User: How does a binder grip a surface that mixes nonpolar side chains, exposed backbone and positive charges? The target is a sterol carrier protein from Nocardioides faecalis.

Target sequence: MGFKDADEVRHFVGGVFLTGFAHPEIGPRLRDSAVVLRLVFTEPASELVVDMPGGRIGAAEDLPEPTVVMRVKAAFANAYFQGRLNLPLAIARRQIAVEGALGGVLKLAPLSAILVPDYVASLRAERRDDLIVR

Starting binder: DEEEEEEEEEELFEYLEKFLEDLIEILIDVAEENGYDFENDDSLEKLRDKFEKVLRYFSKKDDEAFERILKKFVDIIQDLIDEIEEAKKRQ

Modelled complex:
Amino acid sequence: MGFKDADEVRHFVGGVFLTGFAHPEIGPRLRDSAVVLRLVFTEPASELVVDMPGGRIGAAEDLPEPTVVMRVKAAFANAYFQGRLNLPLAIARRQIAVEGALGGVLKLAPLSAILVPDYVASLRAERRDDLIVR
Amino acid sequence: DEEEEEEEEEELFEYLEKFLEDLIEILIDVAEENGYDFENDDSLEKLRDKFEKVLRYFSKKDDEAFERILKKFVDIIQDLIDEIEEAKKRQ
Repeated sequence: MGFKDADEVRHFVGGVFLTGFAHPEIGPRLRDSAVVLRLVFTEPASELVVDMPGGRIGAAEDLPEPTVVMRVKAAFANAYFQGRLNLPLAIARRQIAVEGALGGVLKLAPLSAILVPDYVASLRAERRDDLIVR
Repeated sequence: DEEEEEEEEEELFEYLEKFLEDLIEILIDVAEENGYDFENDDSLEKLRDKFEKVLRYFSKKDDEAFERILKKFVDIIQDLIDEIEEAKKRQ
């Protein structure tokens, strides 16, 4: 199926970034970046800002100006954090619209693979096994 | 440590280079799906290589130029894919 509502998208996708910030190897690399990422989701509509230097997530009005904005269907973000989205293909086919400092995000992208097990575990822990992509 | 920092930057830039390689391969696949046969033509790979050199040059010198050039490369690939698919519809 899909994410239930905007809060669920922010919960699971935001959760992976919080796990990253707490991770002893990944957290410092995220905080050392100059990336402030605004994620704008559809289906359902939701948004989230990830302030890498600040080590926090939240709403746009509470956080610094984004250096990069990415617009994407929530289902594709779900697939990405499970290691099931081909990022070059998604960008080439306009499944992800990017404005701003793409390079900063790409330099951090390899770190997401390390967090795949944690993301999948978070889905199982909340009985959303139906979101796991085969 | 300056040596450790250089290794980390090289590793991260290798990911970027793979991303650019994948974008070019996708463009090639789209063109072939729509009737163009590249045969032994490696012009797109050579262009990608030049972009990679330019991006590496600016990566430590001018972050704004780096980001603008990278975005331009991505925009060009996206636009070419759109044009190839639009041309197919006209047939």

Model: The starting design lays helix 1 across the target's nonpolar patch around P88, I91 and L106. Helix 3 offers acidic side chains to target R93 and R94 and to the backbone of L102 through G104. Every structure and outcome here is computed, and nothing is measured.

User: With that design as the reference, what does E67R/D82V do? Binder E67 hydrogen-bonds to that target backbone, and D82 forms a salt bridge with target R94.

Model: This candidate is expected to be a much weaker binder, with no reliable pose. Arginine probably suits the backbone poorly, and valine cannot pair with R94, but either mutation could be responsible.

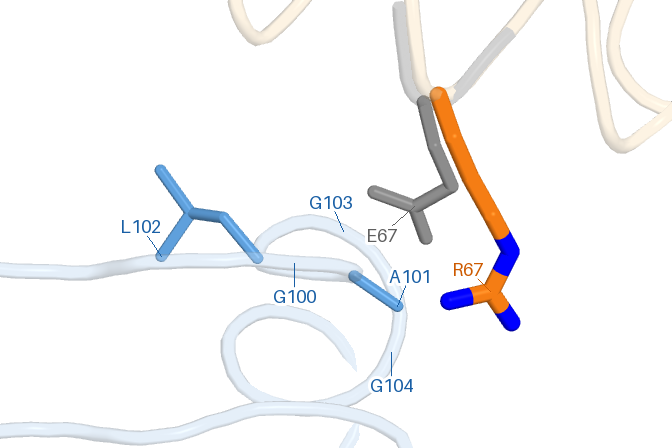
E67R overlaid on the reference pose near target G100 to G104, with the old side chain gray, the new one orange and the target blue. In every panel, a dashed line is a polar contact in that particular model; the discussion ignores those that don't recur across predictions.

User: What about D22G/E67D? Binder D22 rests on target P88, while E67 caps the backbone.

Model: Predicted binding is about unchanged, so the reference stays. G22 only grazes P88, and the shorter D67 keeps a hydrogen bond to target G103. Binder Y15 leaves target L106, but new contacts, including binder D63 pairing with target K107, may compensate.

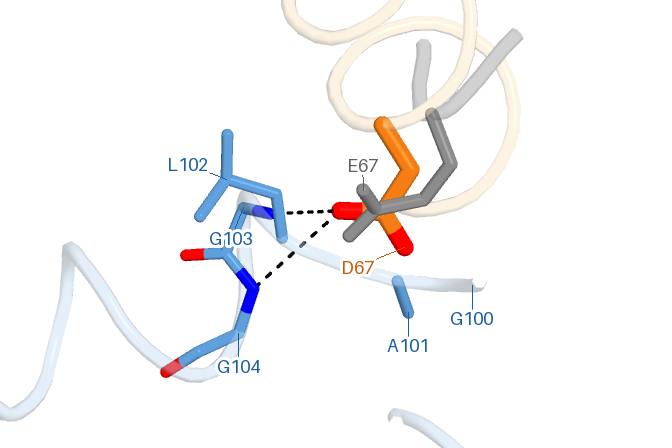
E67D beside target G100 to G104.

User: And I81Q/E85W? Binder I81 brushes target A92 and R93, and E85 pairs with R93.

Model: A much weaker binder is expected, and its placement is uncertain. Glutamine may disturb nonpolar packing, while tryptophan replaces a complementary charge with bulk.

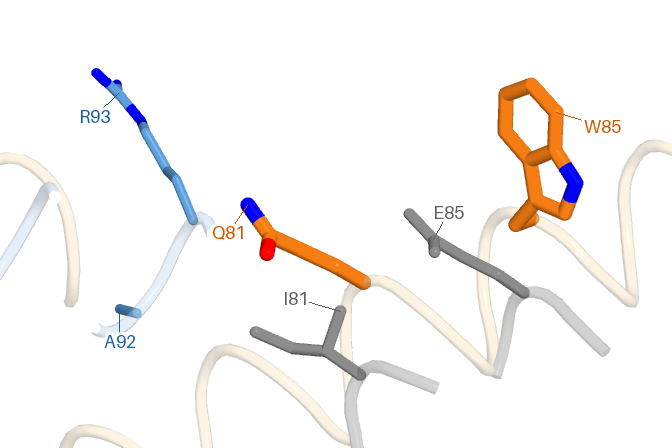
I81Q and E85W near target A92 and R93.

User: How does E67H/Q78V fare? Besides E67's backbone bonds, this affects binder Q78, which hydrogen-bonds to the backbone of target I91 and lies against A92 and R94.

Model: It should bind about as well as the reference, which stands. H67 still bonds to target G103, and V78 packs against target I91 and R94. Binder E85 loses its salt bridge, perhaps offset as binder K71 and V74 settle against target L102.

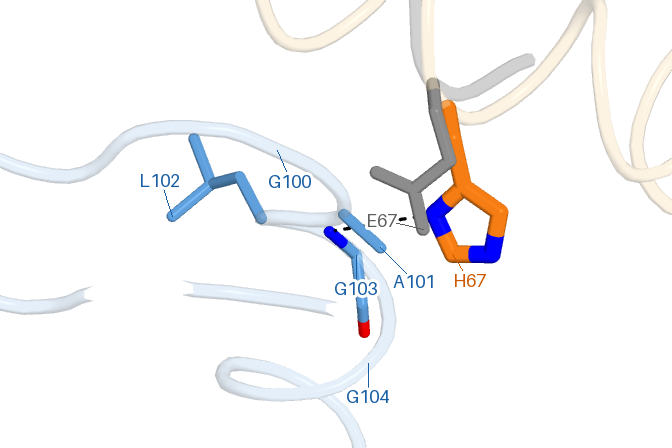
E67H beside target G100 to G104.

User: Suppose D22N/E67G replaces the binder side chains at target P88 and the L102 to G104 backbone?

Model: That candidate is expected to be a weaker binder, without a dependable pose. Glycine has no side chain to make hydrogen bonds and can loosen a helix, though D22N may also contribute.

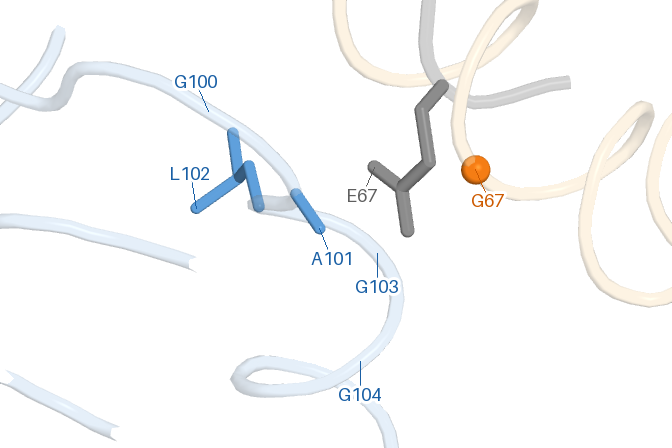
E67G beside target G100 to G104.

User: What of I26M/E67M? Binder I26 nestles against target P88, L89 and A92, and E67 holds the backbone.

Model: Much weaker binding is predicted, with no clear docking. Methionine is a poor hydrogen-bond partner at 67, and at 26 it may fit less snugly than branched isoleucine.

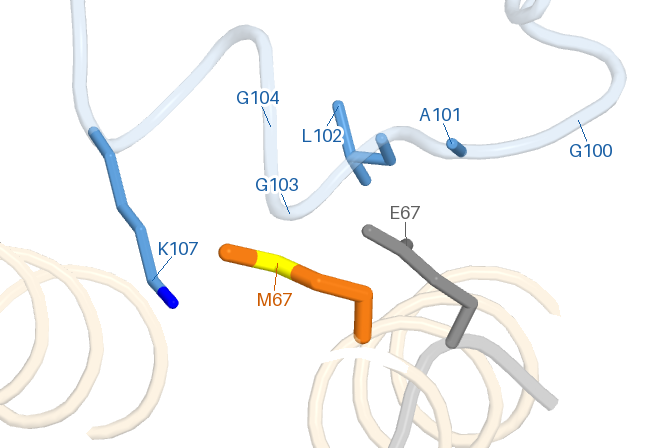
E67M overlaid on the reference pose near target G100 to G104 and K107.

User: Take D22W/E85Q, where D22 touches target P88 and E85 pairs with target R93.

Model: The expectation is a far weaker binder, with an unresolved pose. Tryptophan may crowd P88. Glutamine gives up the charge, although E67H/Q78V loses that salt bridge with no net predicted cost.

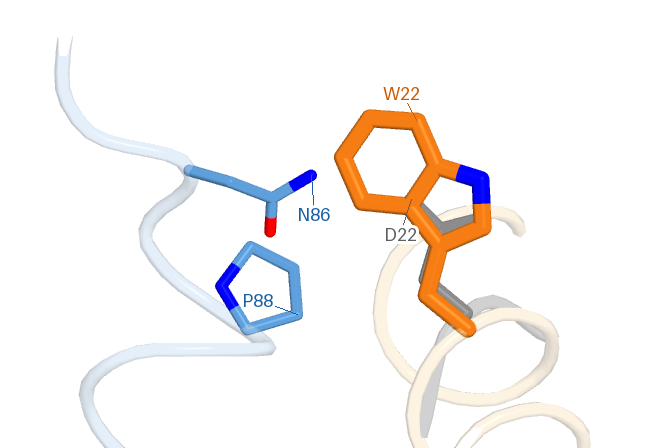
D22W near target N86 and P88.

User: And F66D/D79S? Binder F66 lies against target K107, and D79 pairs with target R94.

Model: This too is expected to be a much weaker binder, and no trustworthy pose emerges. Aspartate could in principle pair with lysine, but it sacrifices a ring that probably covers the lysine's hydrocarbon stem. Serine also removes a charge partner for R94.

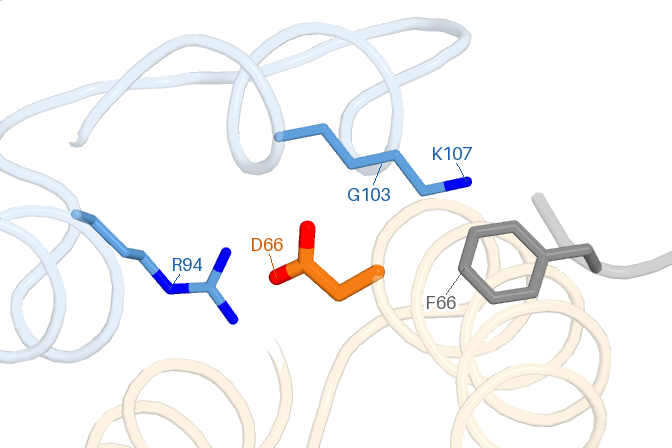
F66D overlaid on the reference pose, with target R94, G103 and K107.

User: What happens with D22Y/K71Q? D22 sits on target P88, and binder K71 just reaches target V98.

Model: Predicted binding falls sharply, leaving the pose in doubt. As with tryptophan, a large ring at 22 may not fit, but K71Q cannot be ruled out.

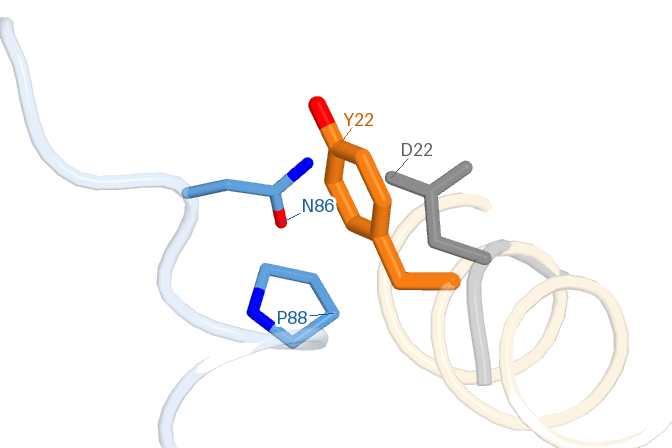
D22Y overlaid on the reference pose near target N86 and P88.

User: How about L12V/D82E? Binder L12 packs against target K107, and D82 pairs with target R94.

Model: It is expected to be a stronger binder and becomes the reference. V12 and E82 keep those contacts, and binder Q78 gains a hydrogen bond to R94. Glutamate's longer reach may position the arginine better, though the smaller valine could help too.

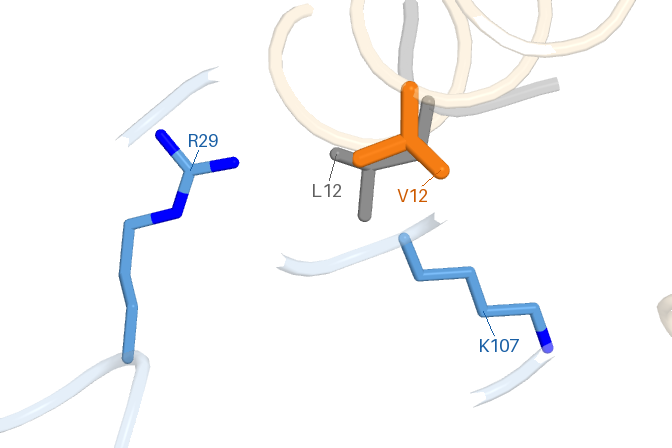
L12V with target R29 and K107.

User: From there, what does L70P/E85D do? Binder L70 contacts target L102, and E85 pairs with target R93.

Model: Expect a much weaker binder, with no settled pose. Proline probably disrupts helix 3 while removing the leucine contact, and aspartate shortens the reach toward R93.

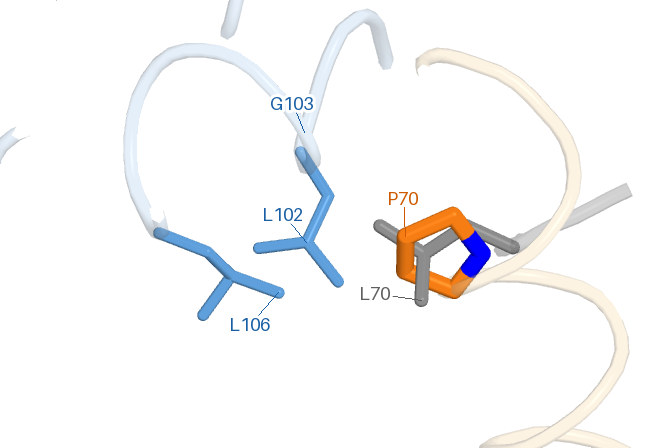
L70P near target L102, G103 and L106.

User: And Y15W/Q78D? Binder Y15 covers target A109 and P110, while Q78 bonds to target R94 and the I91 backbone.

Model: The prediction is much weaker binding, without a credible pose. Tryptophan may be too large, and aspartate would put a charge near a backbone carbonyl, where neutral glutamine or valine is tolerated.

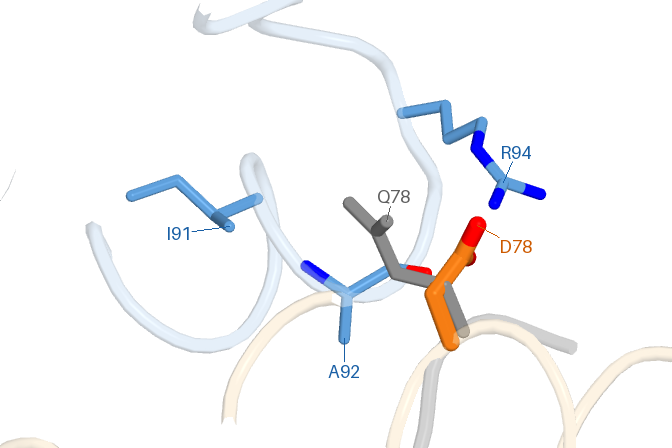
Q78D overlaid on the reference pose near target I91, A92 and R94.

User: What about E8Q/V30E? Binder E8 scarcely meets target R29, and V30 scarcely meets target R93.

Model: A far weaker binder is expected. Yet Q8 packs against R29 and E30 forms a salt bridge with R93, so the contacts do not explain the result.

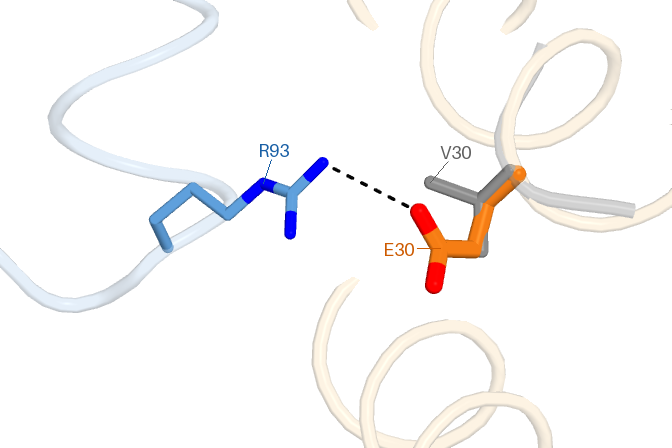
V30E beside target R93.

User: Consider E11Q/F19L. Binder E11 pairs with target R29, and F19 sits among target P88, I91 and L106.

Model: This candidate is expected to bind much more weakly, and its position is unclear. Leucine may underfill the nonpolar patch, while glutamine forfeits the salt bridge.

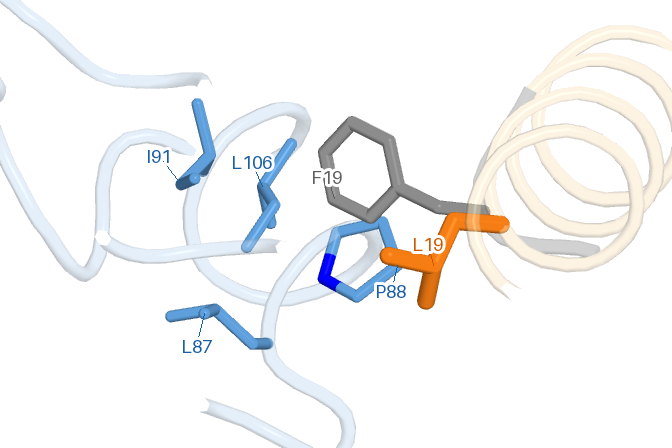
F19L among target L87, P88, I91 and L106.

User: And Q78E/E85Y, changing the binder's hydrogen bonds to target I91 and R94 and its salt bridge to R93?

Model: Again the predicted loss is large, with no firm pose. Unlike glutamine, charged glutamate cannot donate a hydrogen bond to a carbonyl, which echoes Q78D. Tyrosine at 85 may share the blame.

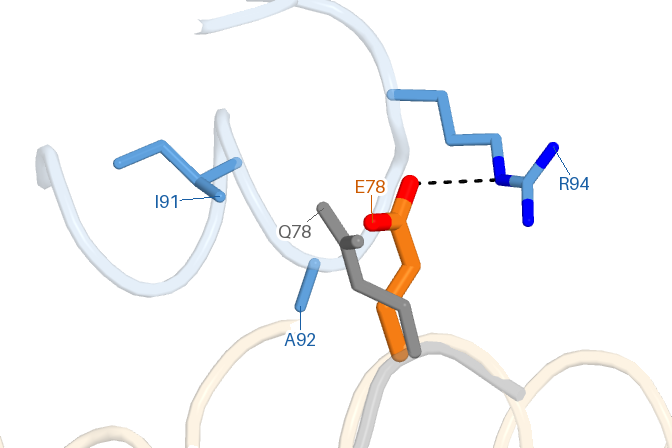
Q78E near target I91, A92 and R94.

User: How does E11Q/L70A compare? E11 pairs with target R29, and L70 packs against target L102.

Model: It is expected to be a much weaker binder, lacking a convincing pose. Alanine suits helices but may leave a gap beside L102. E11Q recurs here, so the lost charge could also be the cause.

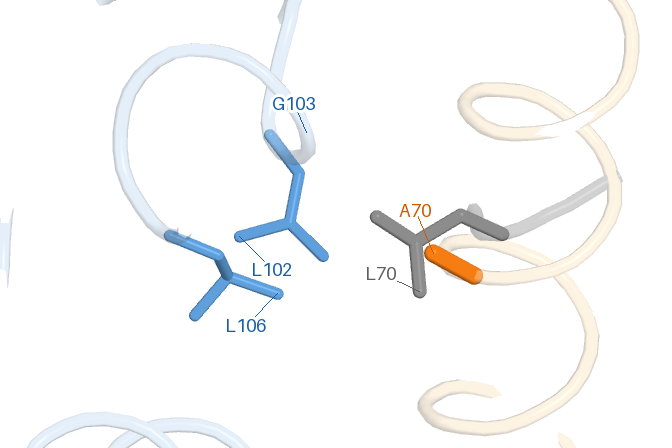
L70A near target L102, G103 and L106.

User: What about E8I/S43A? E8 grazes target R29, and binder S43, in helix 2, has no lasting target contact.

Model: A much stronger binder is expected, and it becomes the reference. I8 packs against R29, while A43 still makes no steady contact. Binder E11 gains contact with target P110, and binder F58 and D63 engage target K107, although binder I26 leaves target A92. Isoleucine may suit the arginine's stem better than a polar residue does, and alanine may stabilize helix 2, but their effects cannot be separated.

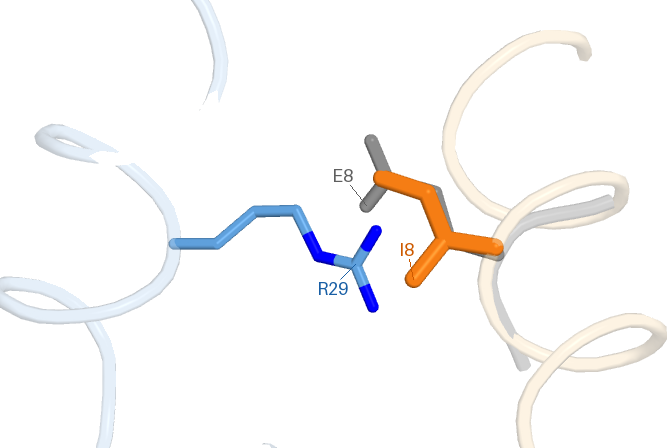
E8I beside target R29.

User: Which design comes out best, and what does this target want?

Model: The best carries E8I/V12's helix 1 changes together with A43 and E82, in full E8I/L12V/S43A/D82E. It is expected to be a much stronger binder than the start, with a confidently modelled interface.

Final binder: DEEEEEEIEEEVFEYLEKFLEDLIEILIDVAEENGYDFENDDALEKLRDKFEKVLRYFSKKDDEAFERILKKFVDIIQDLIEEIEEAKKRQ

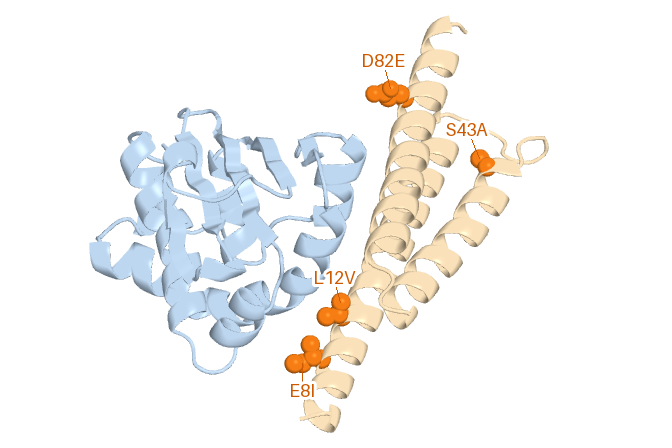
The final complex, with the target pale blue, the binder pale orange and side chains that differ from the start as orange spheres.

Because the mutations come in pairs, lessons about single positions are inferences. The predictions favor a nonpolar center, with binder F19, L23 and I26 around target P88, Y15 over target P110, and L70 against target L102. They also favor covering the stems of basic residues, with binder I8 on target R29 and binder V12, F58 and F66 on target K107.

Acidic binder residues meet the charged tips: E11 at target R29, D63 at K107, D79 and E82 at R94, and E85 at R93. Binder position 67 appears to need a hydrogen-bond partner for the target backbone, such as glutamate, aspartate or histidine, while 78 suits a neutral side chain.

The predictions argue against large rings at binder positions 22 and 85, acids at 66 and 78, proline in helix 3, and shrinking F19 or L70. An extra salt bridge is no guarantee of better predicted binding.